# A nanobody on the helical face of YfcL

## The surface under the binder

The target is the YfcL protein from Agaribacter, shown here as a chain that may be only one domain of it. The surface covered by the binder is mostly helical. Threonines T68 and T72 run along one helix with I75 and D76, and K93, L96, K97 and F100 line another, with L101 just beyond. Greasy side chains therefore sit among lysines, with acidic E65 towards one side and Y10 and K4 near the edge.

The binder is a nanobody, numbered sequentially along the chain shown. Structures and binding outcomes alike were computed with a model, not measured at the bench.

Target sequence: MILKPPFEQYLQDKEAFLDGFIDAGSEQELFAASYIHGHLSLVAANVFGLAETDTNGDVNAKYIERFTAELTTSIDDAINDKELLGDDINDVKDMLKRMFLK

Starting binder sequence: EVQLQASGGGLVQAGGSLRLSCAASGRTSSIILWAWFRQAPGKEREFVTAILGPLSLTSYTDSVKGRFTISRDNAKNTVYLEMNSLKPEDTAVYYCATSSSLSGDGVPDESEYDYWGQGTQVTVSS

Structure prediction before any mutation:
């Protein structure tokens, strides 16, 4: 049996949460989940690059911290740059609450 | 390396309002999650509310929804708890707590929080 690193499992769990709206979500939920998934993919690639150079163990809370901060900042930047507007902001924020504040 | 100072508690009649403050000092740049907990005499400490990150995402325990509001002032490294429509059951010591991570199983879990304030007493008389 191969144990996955806790950070990789954390990301897989968050991706699985978002993927659950493909078949069962409202239009608003599908949009929000797809929007967040786009940001997540870019942030995850960046944070994985940092984690691969760190040889200090399988569990790394600092990469979960980094991922969470960068994801929320990336979306906040998009809102401030007017790339996400109106009710779409509320839909994305609601999805983020369900994803992180359970 | 983070120090938290909770303030603003006091004695108030049922139906009244209070505003609590929690100011952070030290290495505050890593804080991503702020929370308020409370502990009534003879009871376990319980989660009240939390606010996450630059998007100010909030969560509330059911008994305070619609009555309490958490907010954050980034420039002052301070969070506030506005408590309205207070009830005798809200009587407790209120603690603020912070975390630099969301690595646990849930925001209401005390183990998610790295640093804790000393608390401020709120007493609601009938």
């Amino acid at each position: 049996m191969i144990l996955k690193p806790p950070f990789e499992q954390y990301l897989q769990d968050k991706e699985a949460f978002l993927d659950g709206f493909i078949d069962a979500g409202s239009e608003q939920e599908l949009f929000a989940a797809s929007y967040i998934h786009g940001h997540l993919s870019l942030v995850a690639a960046n944070v994985f690059g940092l984690a691969e150079t760190d040889t200090n163990g399988d569990v790394n809370a600092k990469y979960i911290e980094r991922f969470t901060a960068e994801l929320t900042t990336s979306i906040d930047d998009a809102i401030n740059d007017k790339e996400l507007l109106g009710d779409d902001i509320n839909d994305v924020k609601d999805m983020l609450k369900r994803m992180f504040l359970k | 390396e983070v120090q938290l100072q909770a303030s603003g508690g006091g004695l108030v009649q049922a139906g009244g309002s209070l505003r609590l403050s929690c100011a952070a000092s030290g290495r505050t740049s890593s804080i991503i999650l702020w929370a308020w907990f409370r502990q009534a005499p003879g009871k376990e400490r319980e989660f009240v509310t939390a606010i996450l990150g630059p998007l100010s995402l909030t969560s509330y325990t059911d008994s305070v929804k619609g009555r309490f509001t958490i907010s954050r002032d980034n420039a002052k490294n301070t969070v506030y708890l506005e408590m309205n429509s207070l009830k005798p059951e809200d009587t407790a010591v209120y603690y603020c707590a912070t975390s630099s991570s969301l690595s646990g199983d849930g925001v209401p879990d005390e183990s998610e929080y790295d640093y804790w304030g000393q608390g401020t007493q709120v007493t609601v008389s009938s």

In the starting model, CDR2 supplied most of the greasy contact: L52 met F100 and L101, P54 met T72, L55 met T72, I75 and D76, and L57 lay against K93, L96 and K97. From CDR3, S100 hydrogen-bonded to E65, while the backbone of L102 hydrogen-bonded to Y10 and its side chain touched F100.

## The CDR2 tip over T72, I75 and L96

The first design paired L to N at position 55 in CDR2 with G to N at position 106 in CDR3. Predicted binding was about unchanged, so the starting design was kept. N55 gave up I75 and D76 but hydrogen-bonded to T72, T73 and the backbone of A69. The binder also shifted, and L102 lost Y10 and F100. New polar contacts may have offset the lost greasy ones, though the two mutations cannot be separated.

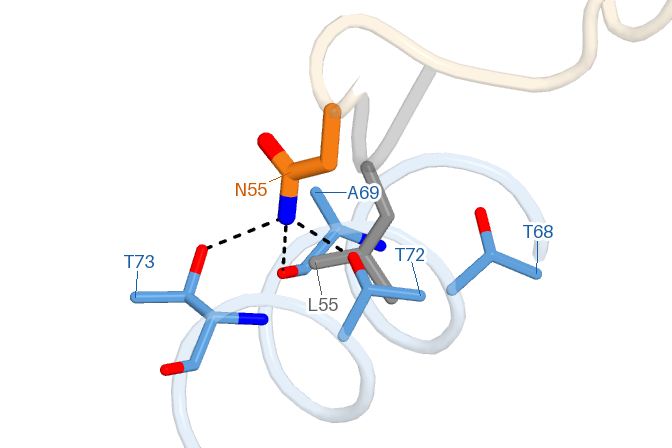
L to N at position 55, with the old side chain in gray, the new one in orange and target residues T68, A69, T72 and T73 in blue, the old binder being laid onto the new pose. Only one of the repeated predictions is pictured each time, with dashes for its possible hydrogen bonds; a bond that most other predictions lack is treated as absent in the text.

Next came L to Y at position 57 in CDR2, alone. It was a poorer predicted binder and was not carried forward. L57 had rested on K93, L96 and K97; with tyrosine, the model settled on no reliable pose. The larger aromatic ring was probably too bulky for a site that had held a compact side chain.

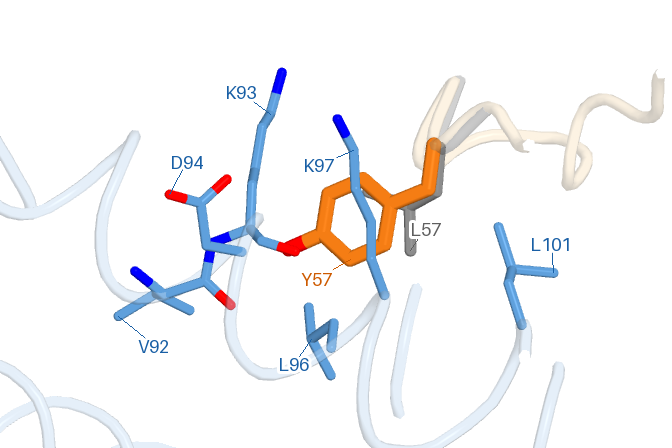
L to Y at position 57, laid onto the earlier design's pose, with target residues V92, K93, D94, L96, K97 and L101.

Another design joined P to Q at position 54 to L to N at position 55. The pair was predicted to impair binding, and the starting design stayed in place. P54 had touched T72, and L55 had covered T72, I75 and D76, but neither replacement had a dependable modelled position. Two neighbouring greasy side chains became polar at once, which likely weakened the nonpolar contact.

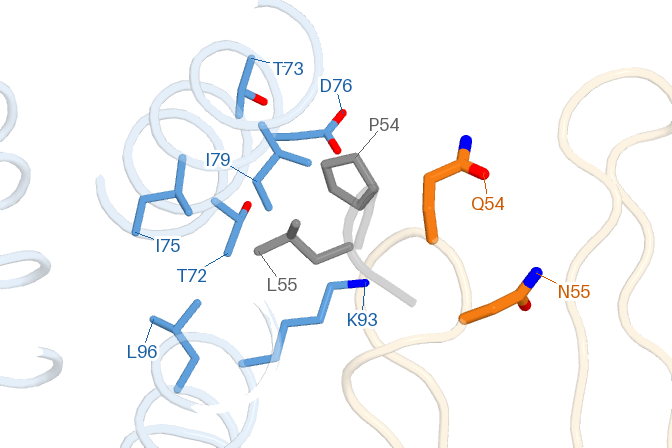
P to Q at position 54 and L to N at position 55, laid onto the earlier design's pose, with target residues T72, T73, I75, D76, I79, K93 and L96.

L to I at position 55 was then combined with G to L at position 106. The result was a predicted loss, leaving the best design so far as it was. L55 had its usual contacts with T72, I75 and D76, while G106 had only grazed K102. No trustworthy pose emerged to show what changed, and the pair does not reveal which mutation mattered.

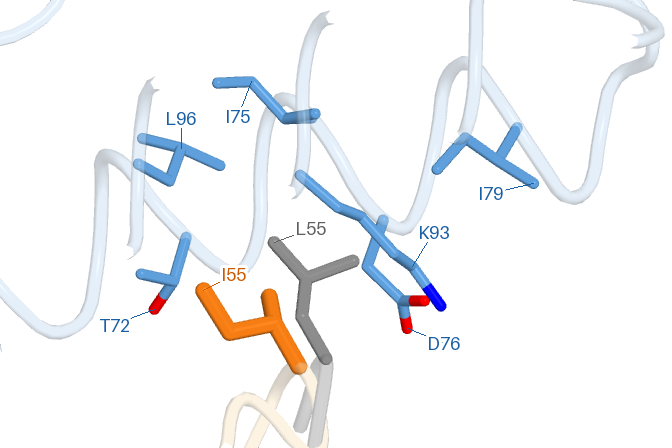
L to I at position 55, laid onto the earlier design's pose, with target residues T72, I75, D76, I79, K93 and L96.

The following design carried L to I at position 57 and G to T at position 106. It was a better predicted binder and became the new best. I57 kept K93, L96 and K97 and added L101, while T106 had no lasting contact with the target. Elsewhere, the T58 backbone hydrogen-bonded to K97, S103 to K4, and L102 reached T68, although L52 lost F100. The branched isoleucine may suit this greasy site, but the gain belongs to the pair.

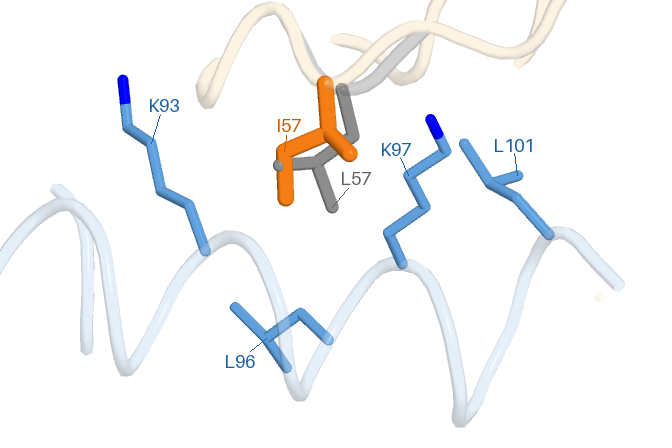
L to I at position 57, with target residues K93, L96, K97 and L101.

On that background, L to V at position 55 was tried alone. It was expected to hurt binding, and the mutation was dropped. L55 had touched T72, I75 and D76, with its backbone hydrogen-bonded to K93; the valine version had no well-defined pose. Valine is smaller, so it probably offered less greasy surface to the helix.

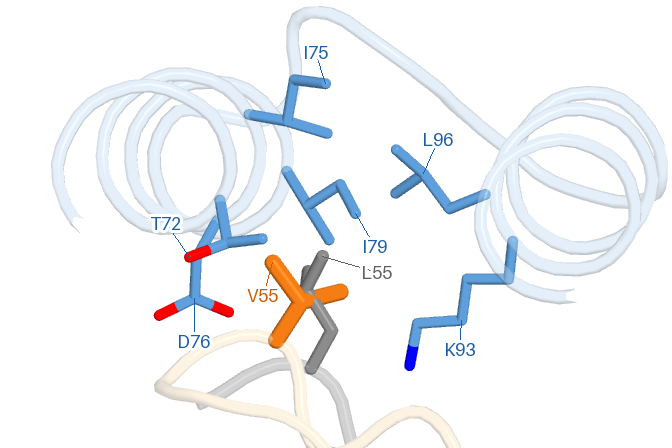
L to V at position 55, with target residues T72, I75, D76, I79, K93 and L96.

## CDR1, CDR3 and the edges near T68 and K4

I to P at position 32 in CDR1 came with S to T at position 103 in CDR3. Together they gave a predicted loss, so the best design so far did not change. P32 still touched T68, but T103 exchanged the hydrogen bond to K4 for contact with K4 and I64, and S100 lost its hydrogen bond to E65. Fewer polar links may have contributed, despite new contacts from L52, L55 and S101.

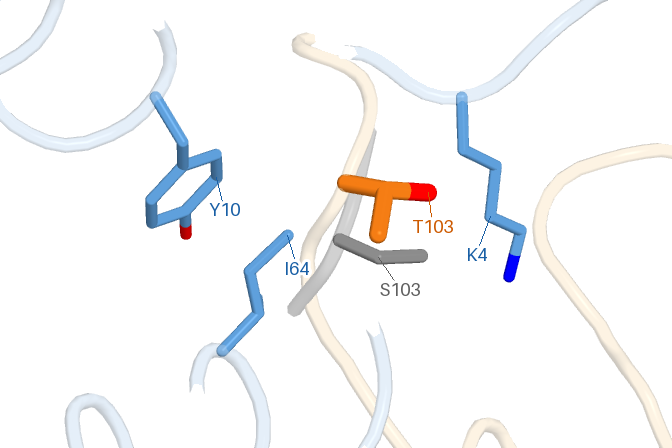
S to T at position 103, with target residues K4, Y10 and I64.

I to M at position 57 was a single mutation in CDR2. Predicted binding fell by a large margin, and I57 was retained. Isoleucine had contacted K93, L96, K97 and L101, whereas the methionine variant had no convincing pose. Methionine is also greasy, so side-chain shape probably matters here: it is longer and more flexible.

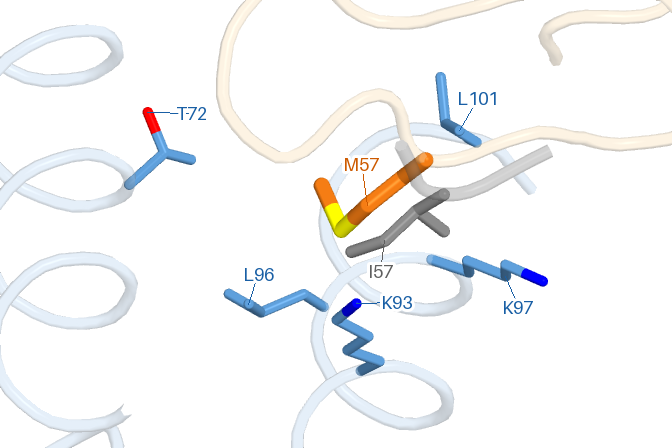
I to M at position 57, with target residues T72, K93, L96, K97 and L101.

A further design placed I to R at position 32 alongside L to E at position 55. It was a far poorer predicted binder and was set aside. I32 had met T68, and L55 had met T72, I75 and D76; neither new side chain could be placed with assurance. Putting charge where two greasy residues had sat was likely costly, though the shares of the two mutations are unknown.

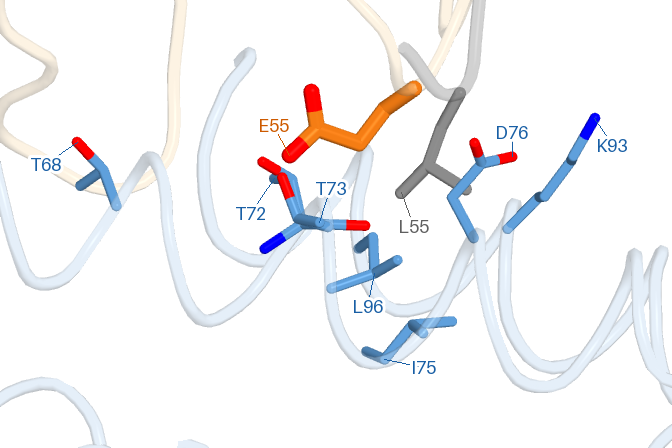
L to E at position 55, laid onto the earlier design's pose, with target residues T68, T72, T73, I75, D76, K93 and L96.

P to A at position 54 was next, again with S to T at position 103. The combination was predicted to impair binding and was not kept. P54 had touched T72 and D76, while S103 had hydrogen-bonded to K4, but the new model was too uncertain to show what replaced them. Alanine's smaller surface is one plausible reason for the loss.

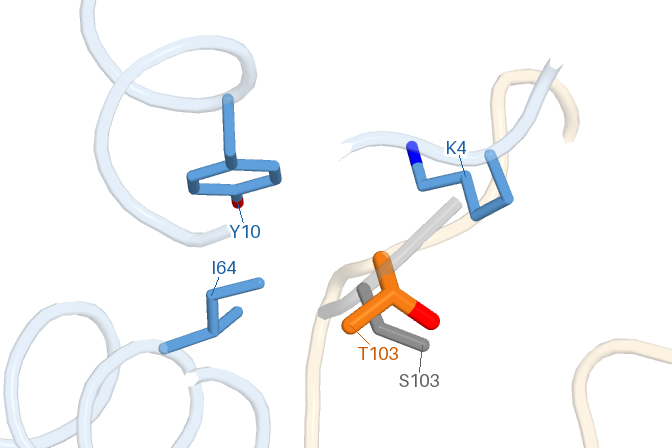
S to T at position 103, with target residues K4, Y10 and I64.

## The CDR3 loop at Y10 and F100

L to V at position 102 was paired with S to P at position 111, both in CDR3. This was a poorer predicted binder, and the best design so far remained in use. V102 kept its backbone hydrogen bond to Y10 and its contact with F100 but lost T68. S111 had only brushed I2, and P111 made no lasting contact. The smaller valine may have left part of the greasy site uncovered.

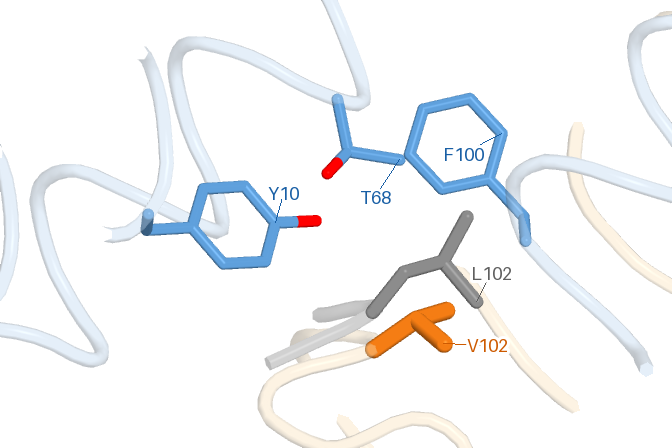
L to V at position 102, with target residues Y10, T68 and F100.

One design returned I to L at position 57 while changing S to T at position 103. It was expected to weaken binding, and I57 stayed. L57 kept K93, L96 and K97 but lost L101, and T103 touched A61 instead of K4. The hydrogen bonds from T58 to K97 and from S100 to E65 also disappeared. The loss of contacts fits the outcome without separating the mutations.

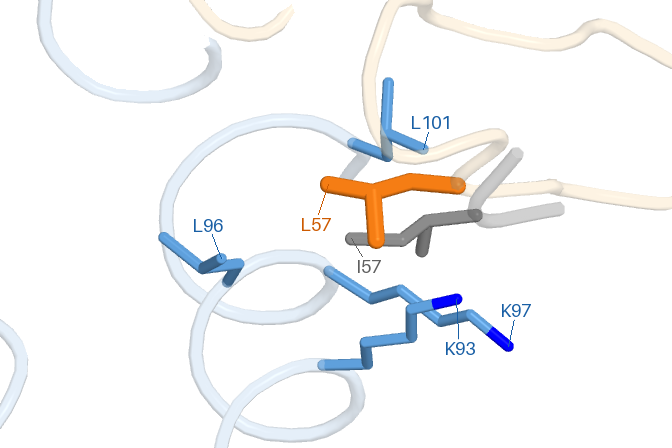
I to L at position 57, with target residues K93, L96, K97 and L101.

L to F at position 102 was tested by itself. The predicted loss was large, so leucine was kept. L102 had combined a backbone hydrogen bond to Y10 with side-chain contact to T68 and F100; the model could not place the phenylalanine variant reliably. The bulkier aromatic ring probably fitted poorly, even beside another aromatic residue.

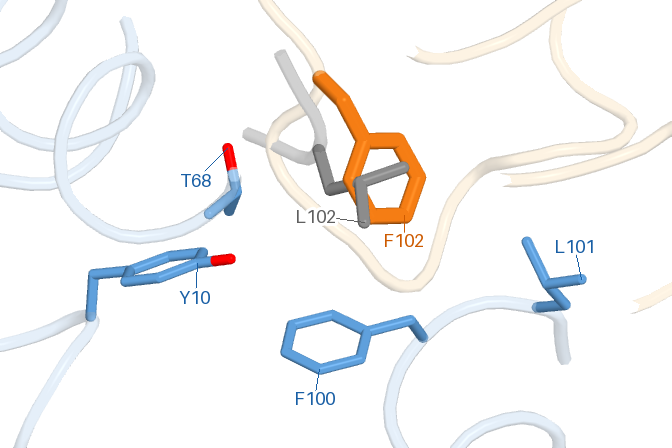
L to F at position 102, laid onto the earlier design's pose, with target residues Y10, T68, F100 and L101.

## The acidic edge at E65 and the rim of CDR2

G to L at position 53 in CDR2 was joined by S to R at position 100 in CDR3. The design showed a predicted gain and became the new best. L53 only skimmed T72, while R100 kept contact with E65 but not serine's hydrogen bond. S103 also lost K4. Arginine's positive charge near acidic E65 may have helped, though the gain cannot be assigned to either mutation alone.

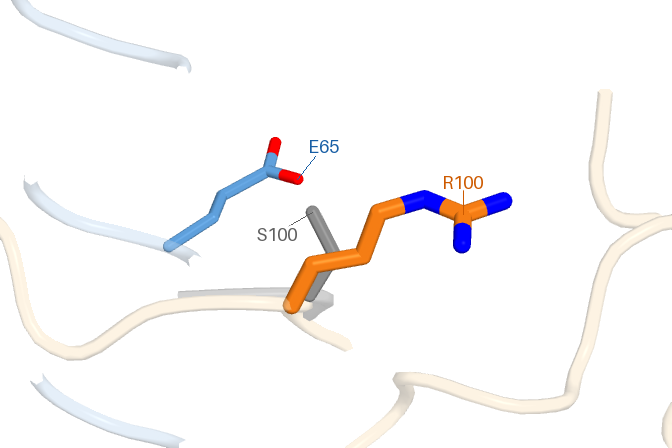
S to R at position 100, with target residue E65.

L to K at position 55 then appeared with S to F at position 101. Predicted binding was far worse, and both changes were discarded. L55 had covered T72, I75, D76 and K93, and S101 had touched I64 and E65, but the new pose was unresolved. A charged lysine replacing a greasy leucine was probably unfavorable, with bulky F101 a possible second cause.

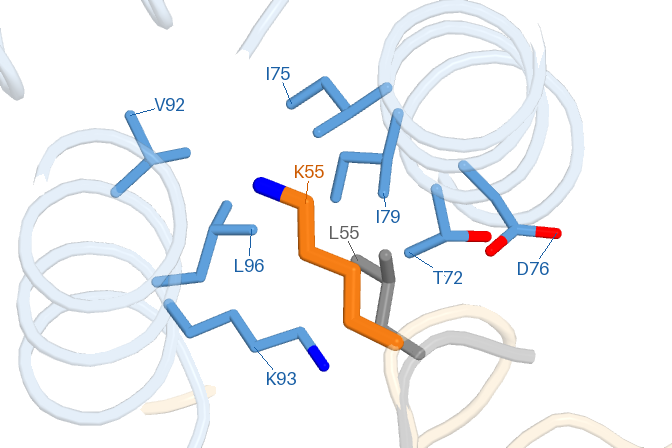
L to K at position 55, laid onto the earlier design's pose, with target residues T72, I75, D76, I79, V92, K93 and L96.

L to I at position 55 was now examined alone. It was a poorer predicted binder, so L55 remained. Isoleucine kept every listed contact, including T72, I75, D76, K93 and the backbone hydrogen bond to K93, and D105 even formed a salt bridge with K102. The contacts do not explain the loss.

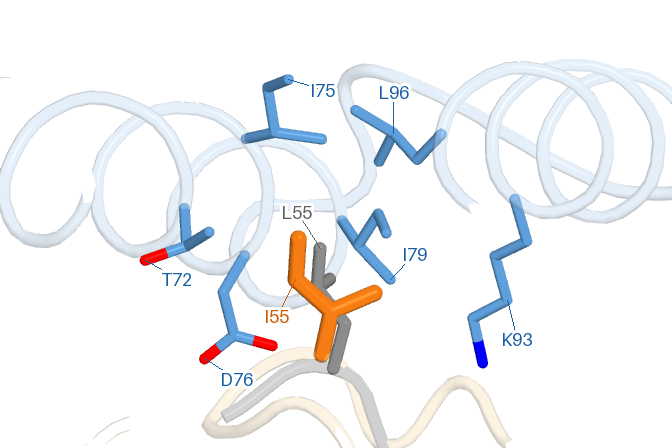
L to I at position 55, with target residues T72, I75, D76, I79, K93 and L96.

L to T at position 52 in CDR2 was combined with R to S at position 100. Binding was predicted to suffer badly, and the previous design was kept. T52 held L101 but lost T72, while S100 regained its hydrogen bond to E65. That bond evidently did not make up for the other changes; lost greasy surface and lost positive charge are both plausible causes.

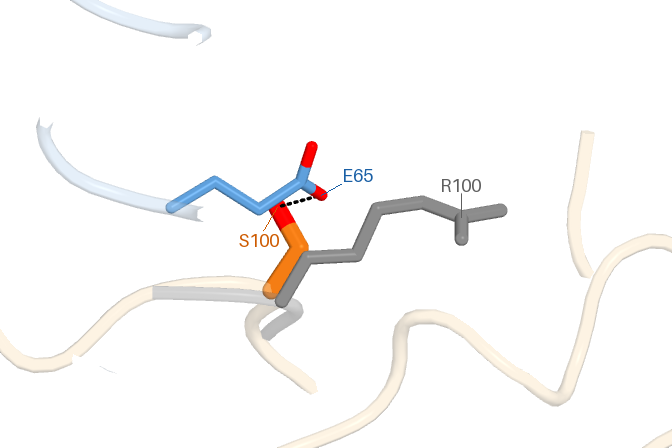
R to S at position 100, with target residue E65.

S to D at position 56 in CDR2 was a single mutation. It was predicted to improve binding and was carried forward as the new best. Neither S56 nor D56 had a lasting contact with the target, so direct contacts do not explain the gain. Long-range attraction between its negative charge and the lysine-rich surface is possible, but unproven.

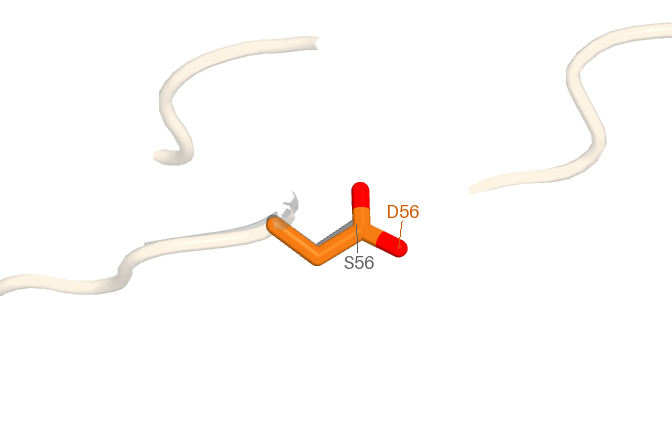
S to D at position 56, with no target residue close enough to be drawn.

## What this target wants from a binder

The overall best was this last design, a far better predicted binder than the start. It carries G53L, S56D, L57I, S100R and G106T, and its modelled interface is held with moderate confidence.

Final binder sequence: EVQLQASGGGLVQAGGSLRLSCAASGRTSSIILWAWFRQAPGKEREFVTAILLPLDITSYTDSVKGRFTISRDNAKNTVYLEMNSLKPEDTAVYYCATSRSLSGDTVPDESEYDYWGQGTQVTVSS

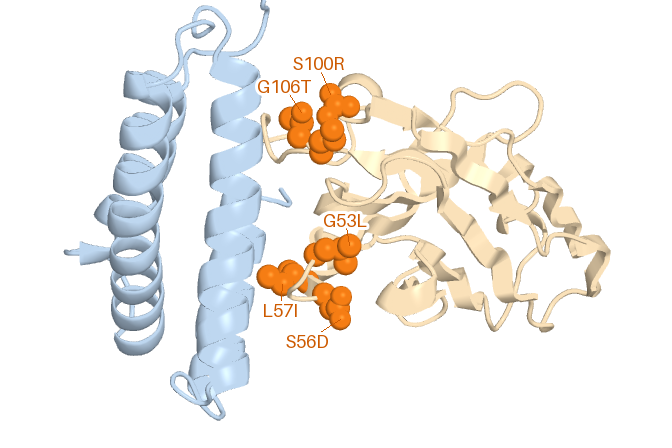
The whole final complex, with the target in pale blue, the binder in pale orange and the side chains that differ from the start as orange spheres.

The predictions favor a greasy CDR2 centred on L55 and I57. At position 55, facing T72, I75, D76 and K93, leucine was preferred to valine and isoleucine in single tests. Asparagine was tolerated in one pairing, while designs with glutamate or lysine there fared far worse. At position 57, over K93, L96, K97 and L101, compact, branched isoleucine looks best; tyrosine and methionine are best avoided, and leucine did worse in a paired test.

L102 should stay leucine, joining Y10 through its backbone and T68 and F100 through its side chain. Phenylalanine was strongly disfavored, and valine did worse alongside another mutation. Keeping L52 and P54 greasy is sensible, but their replacements were never tested alone.

Near E65, a positive side chain such as R100 is favored, with the final model showing a salt bridge. S103 is a reasonable choice beside K4, although its hydrogen bond came and went among the better designs. D56 earned its place without touching the target, a reminder that visible contacts do not account for every predicted gain.